The target is ribosomal RNA small subunit methyltransferase G.

Target sequence: MGENLNLSKSEKALLKKGVIALGLSHSNEEIEQQSKYLELLLEANKNINLTGITQPKEAVIKHTLDSLSASKAIEGSKIIDIGSGGGTPGIPLAIANPDKHFYLIDSVLKKTNFLDEATKALGLKNTTVICQRGERINNISADTVVSRAFGSLNYLIDASKKMVTKNGLFLAMKGKIKHEEINELMKDFSVLQIQEIKVPYLEATRHFVFIKRK

Starting nanobody sequence, numbered sequentially along the chain: QLQLQESGPGLVKPSETLSLTCTVSGGSISTEYTNWGWIRQPPGKGLEWIGHIIYGGYTNYNPSLENRVTISVDTSKNQFSLKLSSVTAADTAVYYCARLRYSPKRGLYIDYRGQGTLVTVSS

Modelled complex:
């Protein structure tokens, strides 16, 4: 873990190609911000357990490109990343969507300290970091809540529903989906669609689950 | 080419159950994550979403109809069905089966639609 964690020229090229394959465009500045975010994440990970991914190439694919795959699925102008952890998907999305505001929420102080440091180092003006359990936040009204690796669909809803507008979207980024999880969904909420997502260079299957209040 | 065809009685008596079947050809109803649904158009009115079935048989129904609606799938026949109980004259409409999709910009929209079948609720 004492290795150089800066992205190589080839890893930055992979990032650029992946952004294009997602149907997105990034300025040179935005590419540098995505690269710097991963470098900050991997460096912080030496001391804080933020991710199990230690290789820069894997982080480009499994963190940055995976996060950016949600860029066209988020709705509205105010976005919550619940259980943000090391900042996925929230920080990559905030870089890609400067016209939207991202609330990066996690209850673990060490993780939100990293989020504060990273967003400041990146010069992001469209983020707010909150160290609190989502169900205890009552002064935010967002258009979308997005999560990755946050547990069950009901857990996502319970943690975030007070912060989401009446017509707002709950967007769960899942690897595999179990029928029981869908069928157990709280009755006041509906799954509108499950969408299979191809993340560039990723062999594993990904899905978005789109949920709204009835 | 994917095609959807509605079938069922064109006349239903009040208080009885409206029952329609959609036969899917040119594709499999068992395709994962596909939304198979029913919409209707009452005379002189716009389209009204009735409900749909997605992933593993999960159903979503229009709240105004949900206590009267059942949508189900018969994979052996490549068909899905609508049952609407306790019908009244207000349920007279052209009924369409459809493949539905959701997107952030469009919301829920019709990807493919059958030709429609008129169902009249009358004594």
């Amino acid at each position: 873990m004492g290795e150089n964690l800066n992205l190589s020229k080839s890893e930055k090229a992979l990032l650029k190609k992946g952004v294009i394959a997602l149907g997105l465009s990034h300025s040179n500045e935005e590419i540098e911000q995505q690269s710097k975010y991963l470098e900050l994440l991997l460096e912080a990970n030496k001391n804080i357990n933020l991710t199990g991914i230690t290789q820069p190439k894997e982080a480009v694919i499994k963190h940055t490109l995976d996060s950016l795959s949600a860029s066209k699925a988020i709705e509205g102008s105010k976005i919550i990343d619940i259980g943000s952890g090391g900042g996925t998907p929230g920080i990559p999305l905030a870089i890609a969507n400067p016209d939207k505001h991202f609330y990066l929420i996690d209850s673990v102080l060490k993780k939100t300290n990293f989020l504060d440091e990273a967003t400041k180092a990146l010069g992001l003006k469209n983020t707010t970091v909150i160290c609190q359990r989502g169900e205890r936040i009552n002064n935010i009204s967002a258009d979308t809540v997005v999560s990755r690796a946050f547990g069950s669909l009901n857990y996502l809803i319970d943690a975030s529903k007070k912060m989401v507008t009446k017509n707002g979207l709950f967007l769960a980024m899942k690897g595999k989906i179990k029928h029981e999880e869908i069928n157990e969904l709280m009755k006041d909420f509906s799954v509108l669609q499950i969408q299979e997502i191809k993340v560039p260079y990723l062999e594993a299957t990904r899905h978005f689950v789109f949920i709204k209040r009835k | 080419q994917l095609q959807l065809q509605e079938s069922g009685p064109g006349l239903v008596k009040p208080s009885e159950t409206l029952s329609l079947t959609c036969t899917v050809s040119g594709g499999s109803i068992s395709t994962e994550y596909t939304n198979w649904g029913w919409i209707r158009q009452p005379p002189g009115k716009g389209l009204e979403w009735i409900g749909h079935i997605i992933y593993g048989g999960y159903t979503n129904y229009n709240p105004s109809l949900e206590n009267r609606v059942t949508i189900s799938v018969d994979t052996s026949k490549n068909q899905f069905s609508l049952k609407l109980s306790s019908v009244t004259a207000a349920d007279t409409a052209v009924y369409y089966c459809a493949r539905l999709r959701y997107s952030p910009k469009r919301g829920l929209y019709i990807d493919y639609r059958g030709q429609g079948t008129l169902v009249t609720v009358s004594s």

All structures and changes in binding described here are computed predictions, and none has been checked by experiment.

## Mutant 1: I54A/P104V

I54A/P104V is predicted to weaken binding greatly. In the starting nanobody, I54 of CDR2 rests against target V191, and P104 of CDR3 against target A73 and E75. The mutant cannot be placed reliably on the target, so contacts do not explain the loss. The starting design remains the parent sequence.

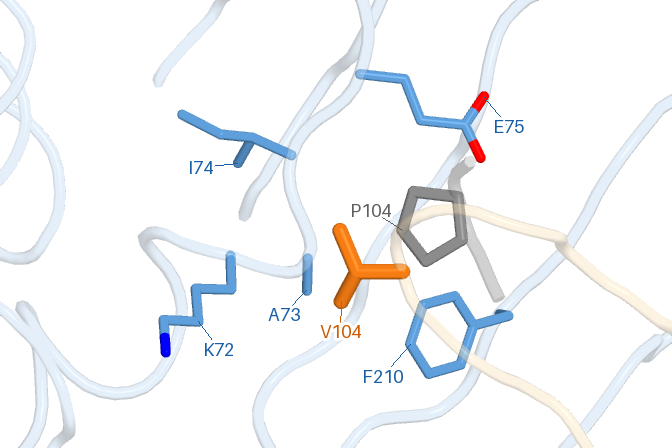
P104V near target A73, E75 and F210, with the mutant overlaid on the parent's pose, the old side chain gray, the new one orange and target residues blue. The close-ups each come from a single predicted structure, whose polar contacts are dashed; some don't hold up in repeat predictions, and the text doesn't count them.

## Mutant 2: Y102W/P104V

Y102W/P104V leaves predicted binding essentially unchanged and is not kept. In CDR3, tryptophan preserves the tyrosine's packing against target L192, Q193 and F210 but gives up its hydrogen bonds to E75 and K212. Valine adds contact with target F210, while binder N35 loses its bond to the target L192 backbone. These gains and losses may cancel.

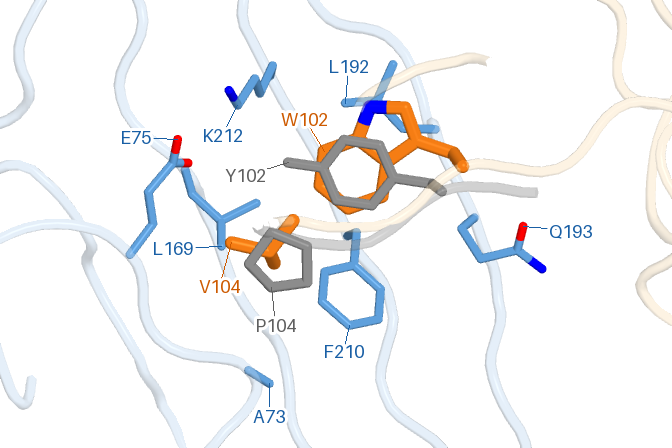
Y102W/P104V beside target E75, L192, Q193, F210 and K212.

## Mutant 3: Y33W/Y55F

Y33W/Y55F is expected to enhance affinity and becomes the parent sequence. In CDR1, residue 33 leaves target H207 and, as tryptophan, covers I177, H179, I182 and I194. That patch previously holds Y55 of CDR2, whose replacement loses a hydrogen bond to the target I177 backbone and only grazes H179. The broad indole may suit this largely nonpolar surface better, although the two replacements are not tested separately.

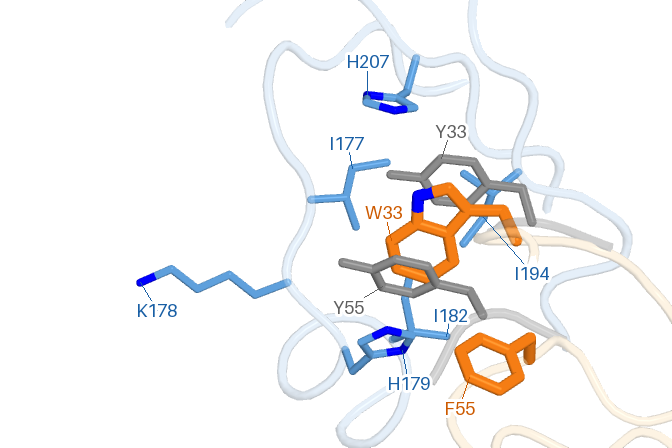
Y33W/Y55F with target I177, H179, I182, I194 and H207.

## Mutant 4: E32D/Y102W

The pair E32D/Y102W is predicted to stabilize the complex and is carried forward. Binder W102 trades hydrogen bonds to target E75 and K212 for added packing against L169 and K212, keeping its backbone bond to Q193. Residue 32 of CDR1 only brushes target H179 in either form, while the binder F55 backbone gains a bond to that histidine. Wider packing is a plausible cause, but Y102W brings no net gain in mutant 2 and cannot take sole credit.

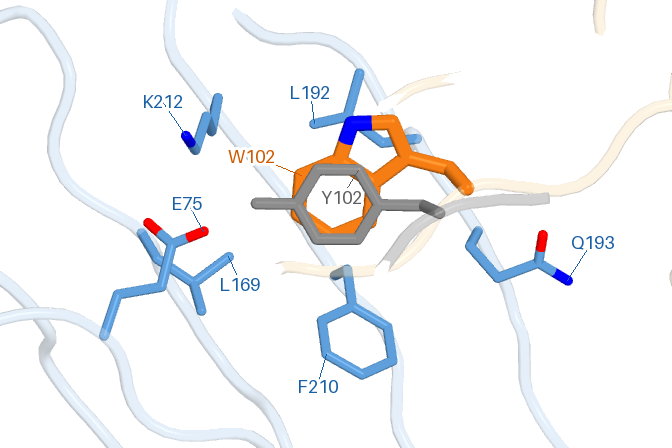
Y102W among target E75, L169, L192, F210 and K212.

## Mutant 5: W33L/R101Q

W33L/R101Q is a much poorer predicted binder than the parent sequence. Leucine touches target I194 and E196 but does not reach I177, H179 or I182, and binder F55 loses its backbone bond to H179. A new hydrogen bond from Q101 of CDR3 to target Q193 apparently cannot make up for the lost coverage.

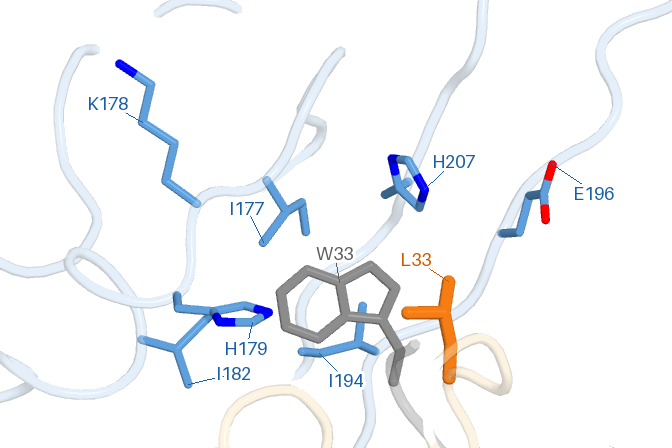
W33L near target I177, H179, I182, I194 and E196.

## Mutant 6: W33S/R101Y

With W33S/R101Y, affinity is expected to fall sharply. The small serine only skims target Q193, I194 and E196, and binder Y101 makes as little contact with Q193 as arginine does. Binder F55 moves onto target I177 and H179 but seems an inadequate substitute for the indole in this pose.

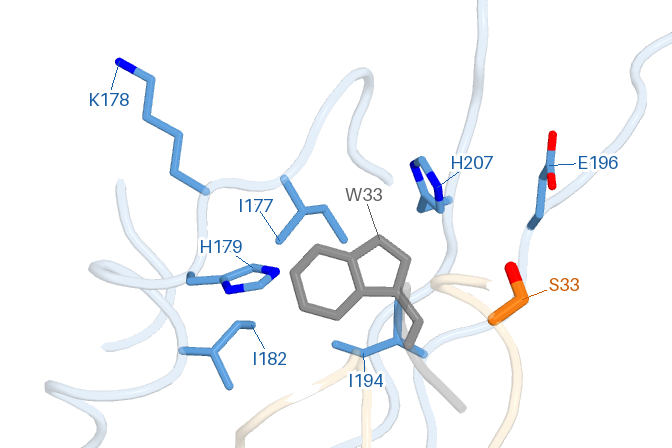
W33S near target I177, H179, I194 and E196.

## Mutant 7: F55Y/W102Y

Restoring two tyrosines through F55Y/W102Y is predicted to weaken binding. Binder Y102 regains hydrogen bonds to target E75 and K212 but no longer packs against L169 or K212. Binder residue 55 loses its backbone bond to target H179, and binder W33 its contact with I182. The recovered polar bonds appear to be worth less than what is given up.

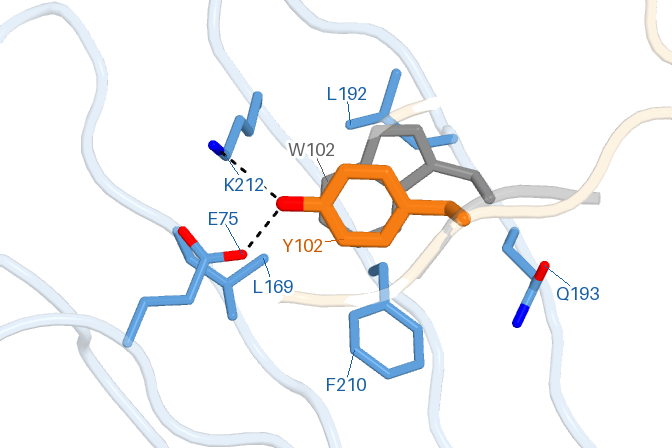
W102Y with target E75, L169, F210 and K212.

## Mutant 8: W102F/I110L

W102F/I110L, both in CDR3, is predicted to destabilize the complex. Phenylalanine meets the same target residues as tryptophan, and residue 110 has no persistent target contact in either form. The contacts explain little here, though the smaller ring or the loss of binder F55's backbone bond to target H179 may contribute.

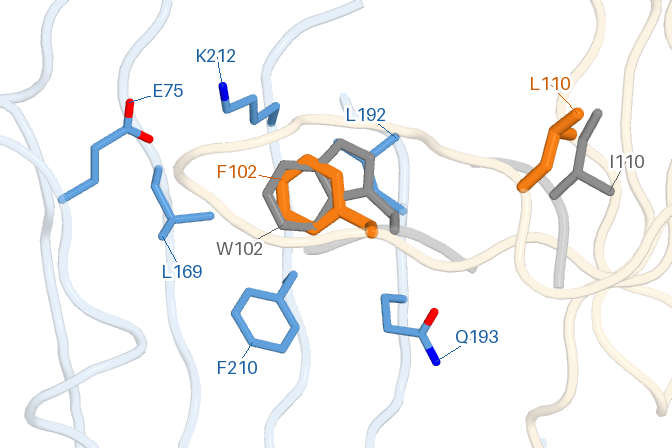
W102F/I110L with target L169, L192, Q193, F210 and K212.

## Mutant 9: N35W/G56Y/W102L

N35W/G56Y/W102L is expected to reduce affinity severely. In the parent sequence, N35 hydrogen-bonds to target Q193 and G56 lies near target H179 and N183. Large rings could crowd these sites just as position 102 loses its aromatic surface, but no dependable model of the complex emerges to support that reading.

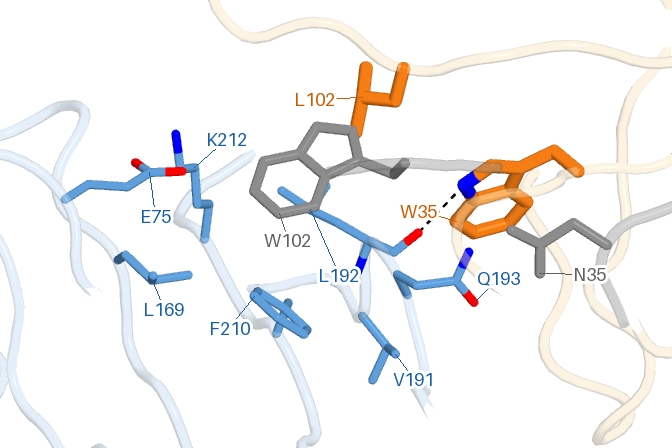
W102L and N35W near target V191, L192, Q193 and F210.

## Mutant 10: F55L/Y58F

The CDR2 mutant F55L/Y58F is a poorer predicted binder. F58 still lies against target I182 and V191 and adds S190, but without a hydroxyl it loses the hydrogen bond to the V191 backbone. Binder L55 has no lasting target contact. The lost bonds at both positions may outweigh a new one from binder D32 to target H179.

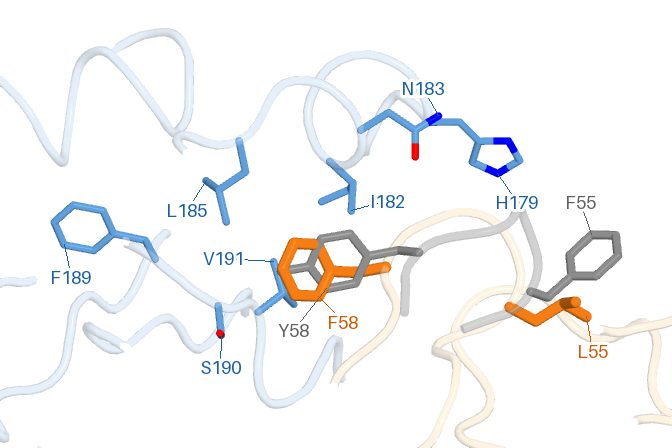
F55L/Y58F beside target H179, I182, S190 and V191.

## Mutant 11: W33S/I54V/R101Y

W33S/I54V/R101Y is predicted to strengthen binding and succeeds mutant 4 as the parent sequence. Binder S33 now lies along a target strand, bonding through its backbone to Q193, touching Q195 and bonding to the E196 backbone. Binder V54 packs against target V191 and Q193, while Y101 stays peripheral. Binder D32 gains a bond to target H207 despite approaching the like-charged E196, and binder F55 and Y58 lose their bonds to target H179 and V191.

Only I54V separates this sequence from mutant 6, so in this background removing one methylene group turns a large predicted loss into a gain. The shorter side chain probably lets the nanobody settle into a different fit, in which serine becomes useful.

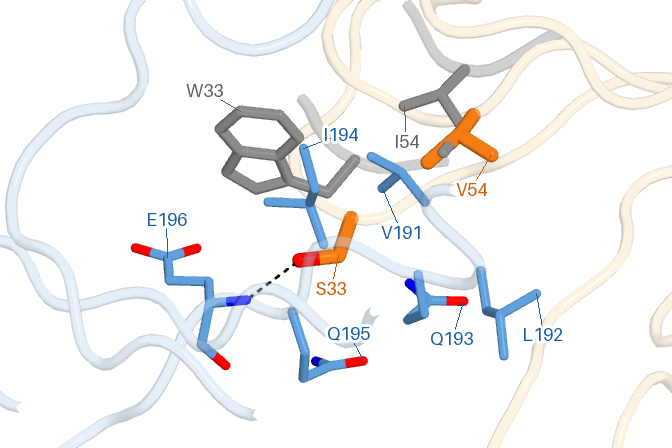
W33S and I54V along target V191 to E196, with the old binder overlaid on the new pose.

## Mutant 12: G56Q/Y58A

G56Q/Y58A is predicted to destabilize the complex greatly. In the new parent sequence, Y58 spans target I182, L185, S190 and V191 and hydrogen-bonds to the F189 backbone; alanine retains almost none of this. Binder residue 56 also loses its backbone bond to target H179, so both replacements probably loosen CDR2.

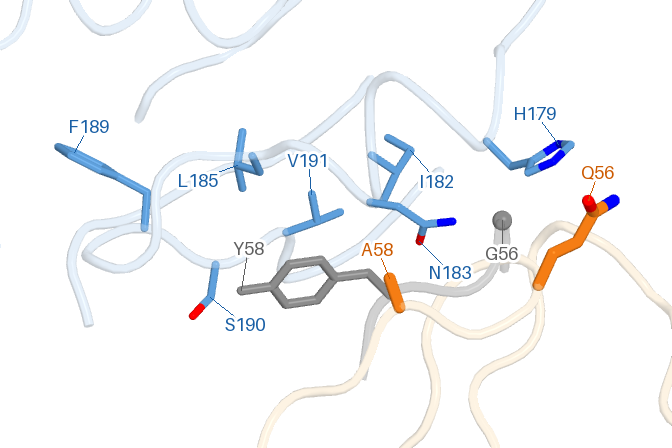
G56Q/Y58A near target H179, I182, L185, F189 and V191.

## Mutant 13: D32S/Y58S

D32S/Y58S gives a far poorer predicted binder. S32 loses the aspartate's packing and its hydrogen bond to target H207, and S58 makes only glancing contact with target I182, S190 and V191. A hydroxyl on so short a side chain seems unable to stand in for the reach and surface of tyrosine.

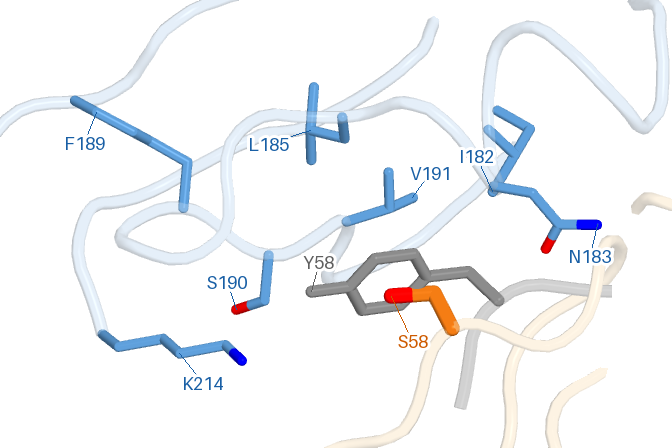
Y58S with target I182, L185, F189, S190 and V191.

## Mutant 14: D32Y/V54W/G57Y

Adding aromatic bulk through D32Y/V54W/G57Y is expected to reduce affinity markedly. Y32 still bonds to target H207, W54 reaches target I182, V191 and I194, and Y57 finds no steady partner. However, binder G56 and Y58 lose their bonds to target H179 and F189, with Y58 switching to the H179 backbone. The large rings may displace CDR2 from its preferred seat.

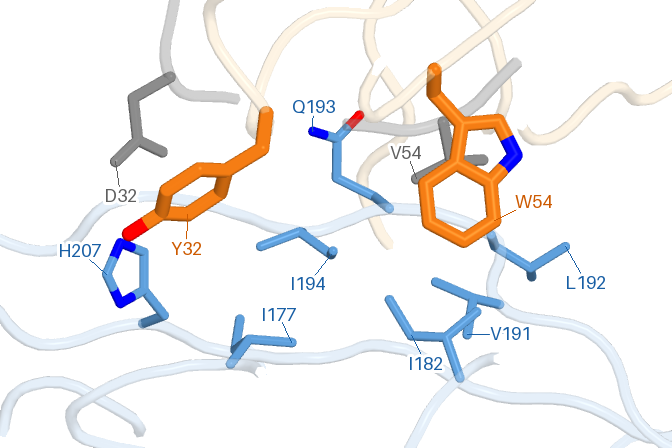
V54W and D32Y beside target I182, V191, I194 and H207.

## Mutant 15: D32F/G56E

For D32F/G56E, predicted binding is much weaker. Phenylalanine removes the like-charge pairing with target E196 and contacts I177, I194 and H207, but its side chain cannot hydrogen-bond to H207. Binder residue 56 loses its bond to target H179, and binder V54 lifts away from V191 and Q193. Any electrostatic relief appears smaller than these costs.

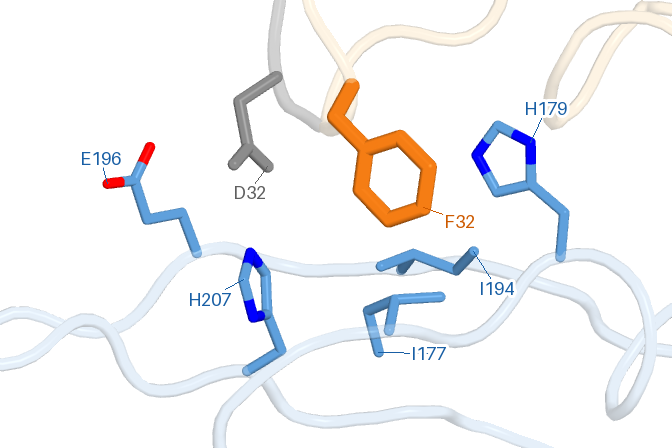
D32F near target I177, I194, E196 and H207.

## Mutant 16: H52L/G57T/P104R

H52L/G57T/P104R is predicted to destabilize the complex severely. In the parent sequence, H52 and G57 of CDR2 sit at the margin of contact, whereas P104 fits against target A73, E75 and F210. Arginine might be too long for that site despite the nearby glutamate, but the mutant's placement is too uncertain to identify a cause.

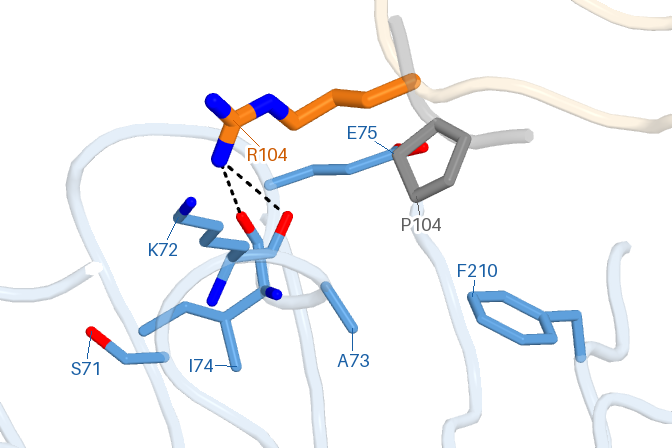
P104R beside target A73, E75 and F210.

## Mutant 17: S33G/N35I

The CDR1 pair S33G/N35I is expected to reduce affinity greatly. Glycine keeps the backbone bond to target Q193 but loses the contact with Q195 and the bond to the E196 backbone. Isoleucine touches target Q193 without the hydrogen bond that asparagine supplies. Together these losses suggest that this strand needs polar partners.

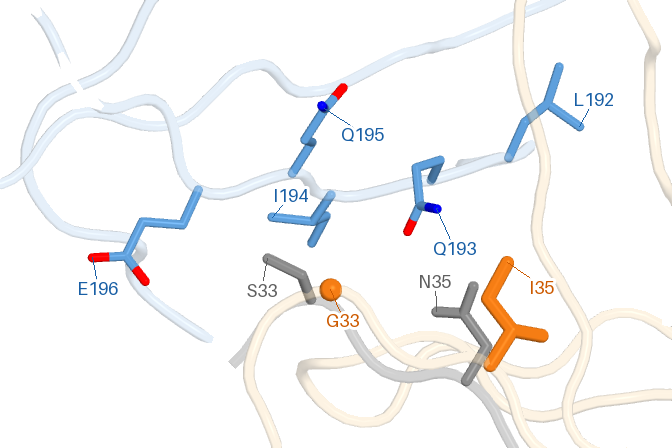
S33G/N35I along target L192 to E196.

## What the predictions favor

The best design is mutant 11, a far better predicted binder than the starting nanobody. It carries E32D/Y33S/I54V/Y55F/R101Y/Y102W.

Final sequence: QLQLQESGPGLVKPSETLSLTCTVSGGSISTDSTNWGWIRQPPGKGLEWIGHIVFGGYTNYNPSLENRVTISVDTSKNQFSLKLSSVTAADTAVYYCARLYWSPKRGLYIDYRGQGTLVTVSS

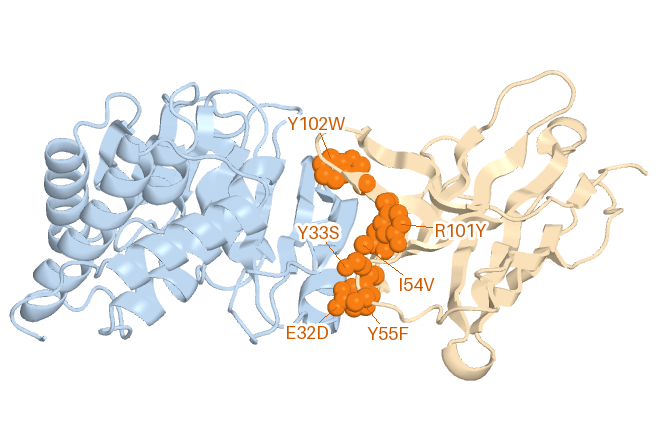
The whole final complex, with the target pale blue, the binder pale orange and side chains that differ from the start as orange spheres.

The predictions favor a binder that follows the target strand from F189 to E196 with hydrogen bonds and places aromatic rings on the nonpolar surfaces beside it. Position 102 does best as tryptophan, lying against target L169, L192, Q193, F210 and K212, with compact P104 nearby. Position 58 favors tyrosine, whose ring covers target I182, L185 and V191 while its hydroxyl can reach the strand's backbone.

Along the strand, the favored binder side chains are small and mostly polar. D32 bonds to target H207, S33 and N35 to Q193, S33 also to the E196 backbone, and N60 to the V191 backbone. Binder positions 33 and 54 should be chosen together: tryptophan is the best residue tried at 33 alongside I54, whereas serine succeeds alongside V54. Binder F55 adds contact with target I194, and G56 a backbone bond to H179.

The predictions disfavor shrinking the rings at binder positions 58 and 102, removing the polar groups of CDR1, and adding bulk at 54, 56 or 57. Because these replacements come in combinations, the overall pattern is better supported than the rule for any one position.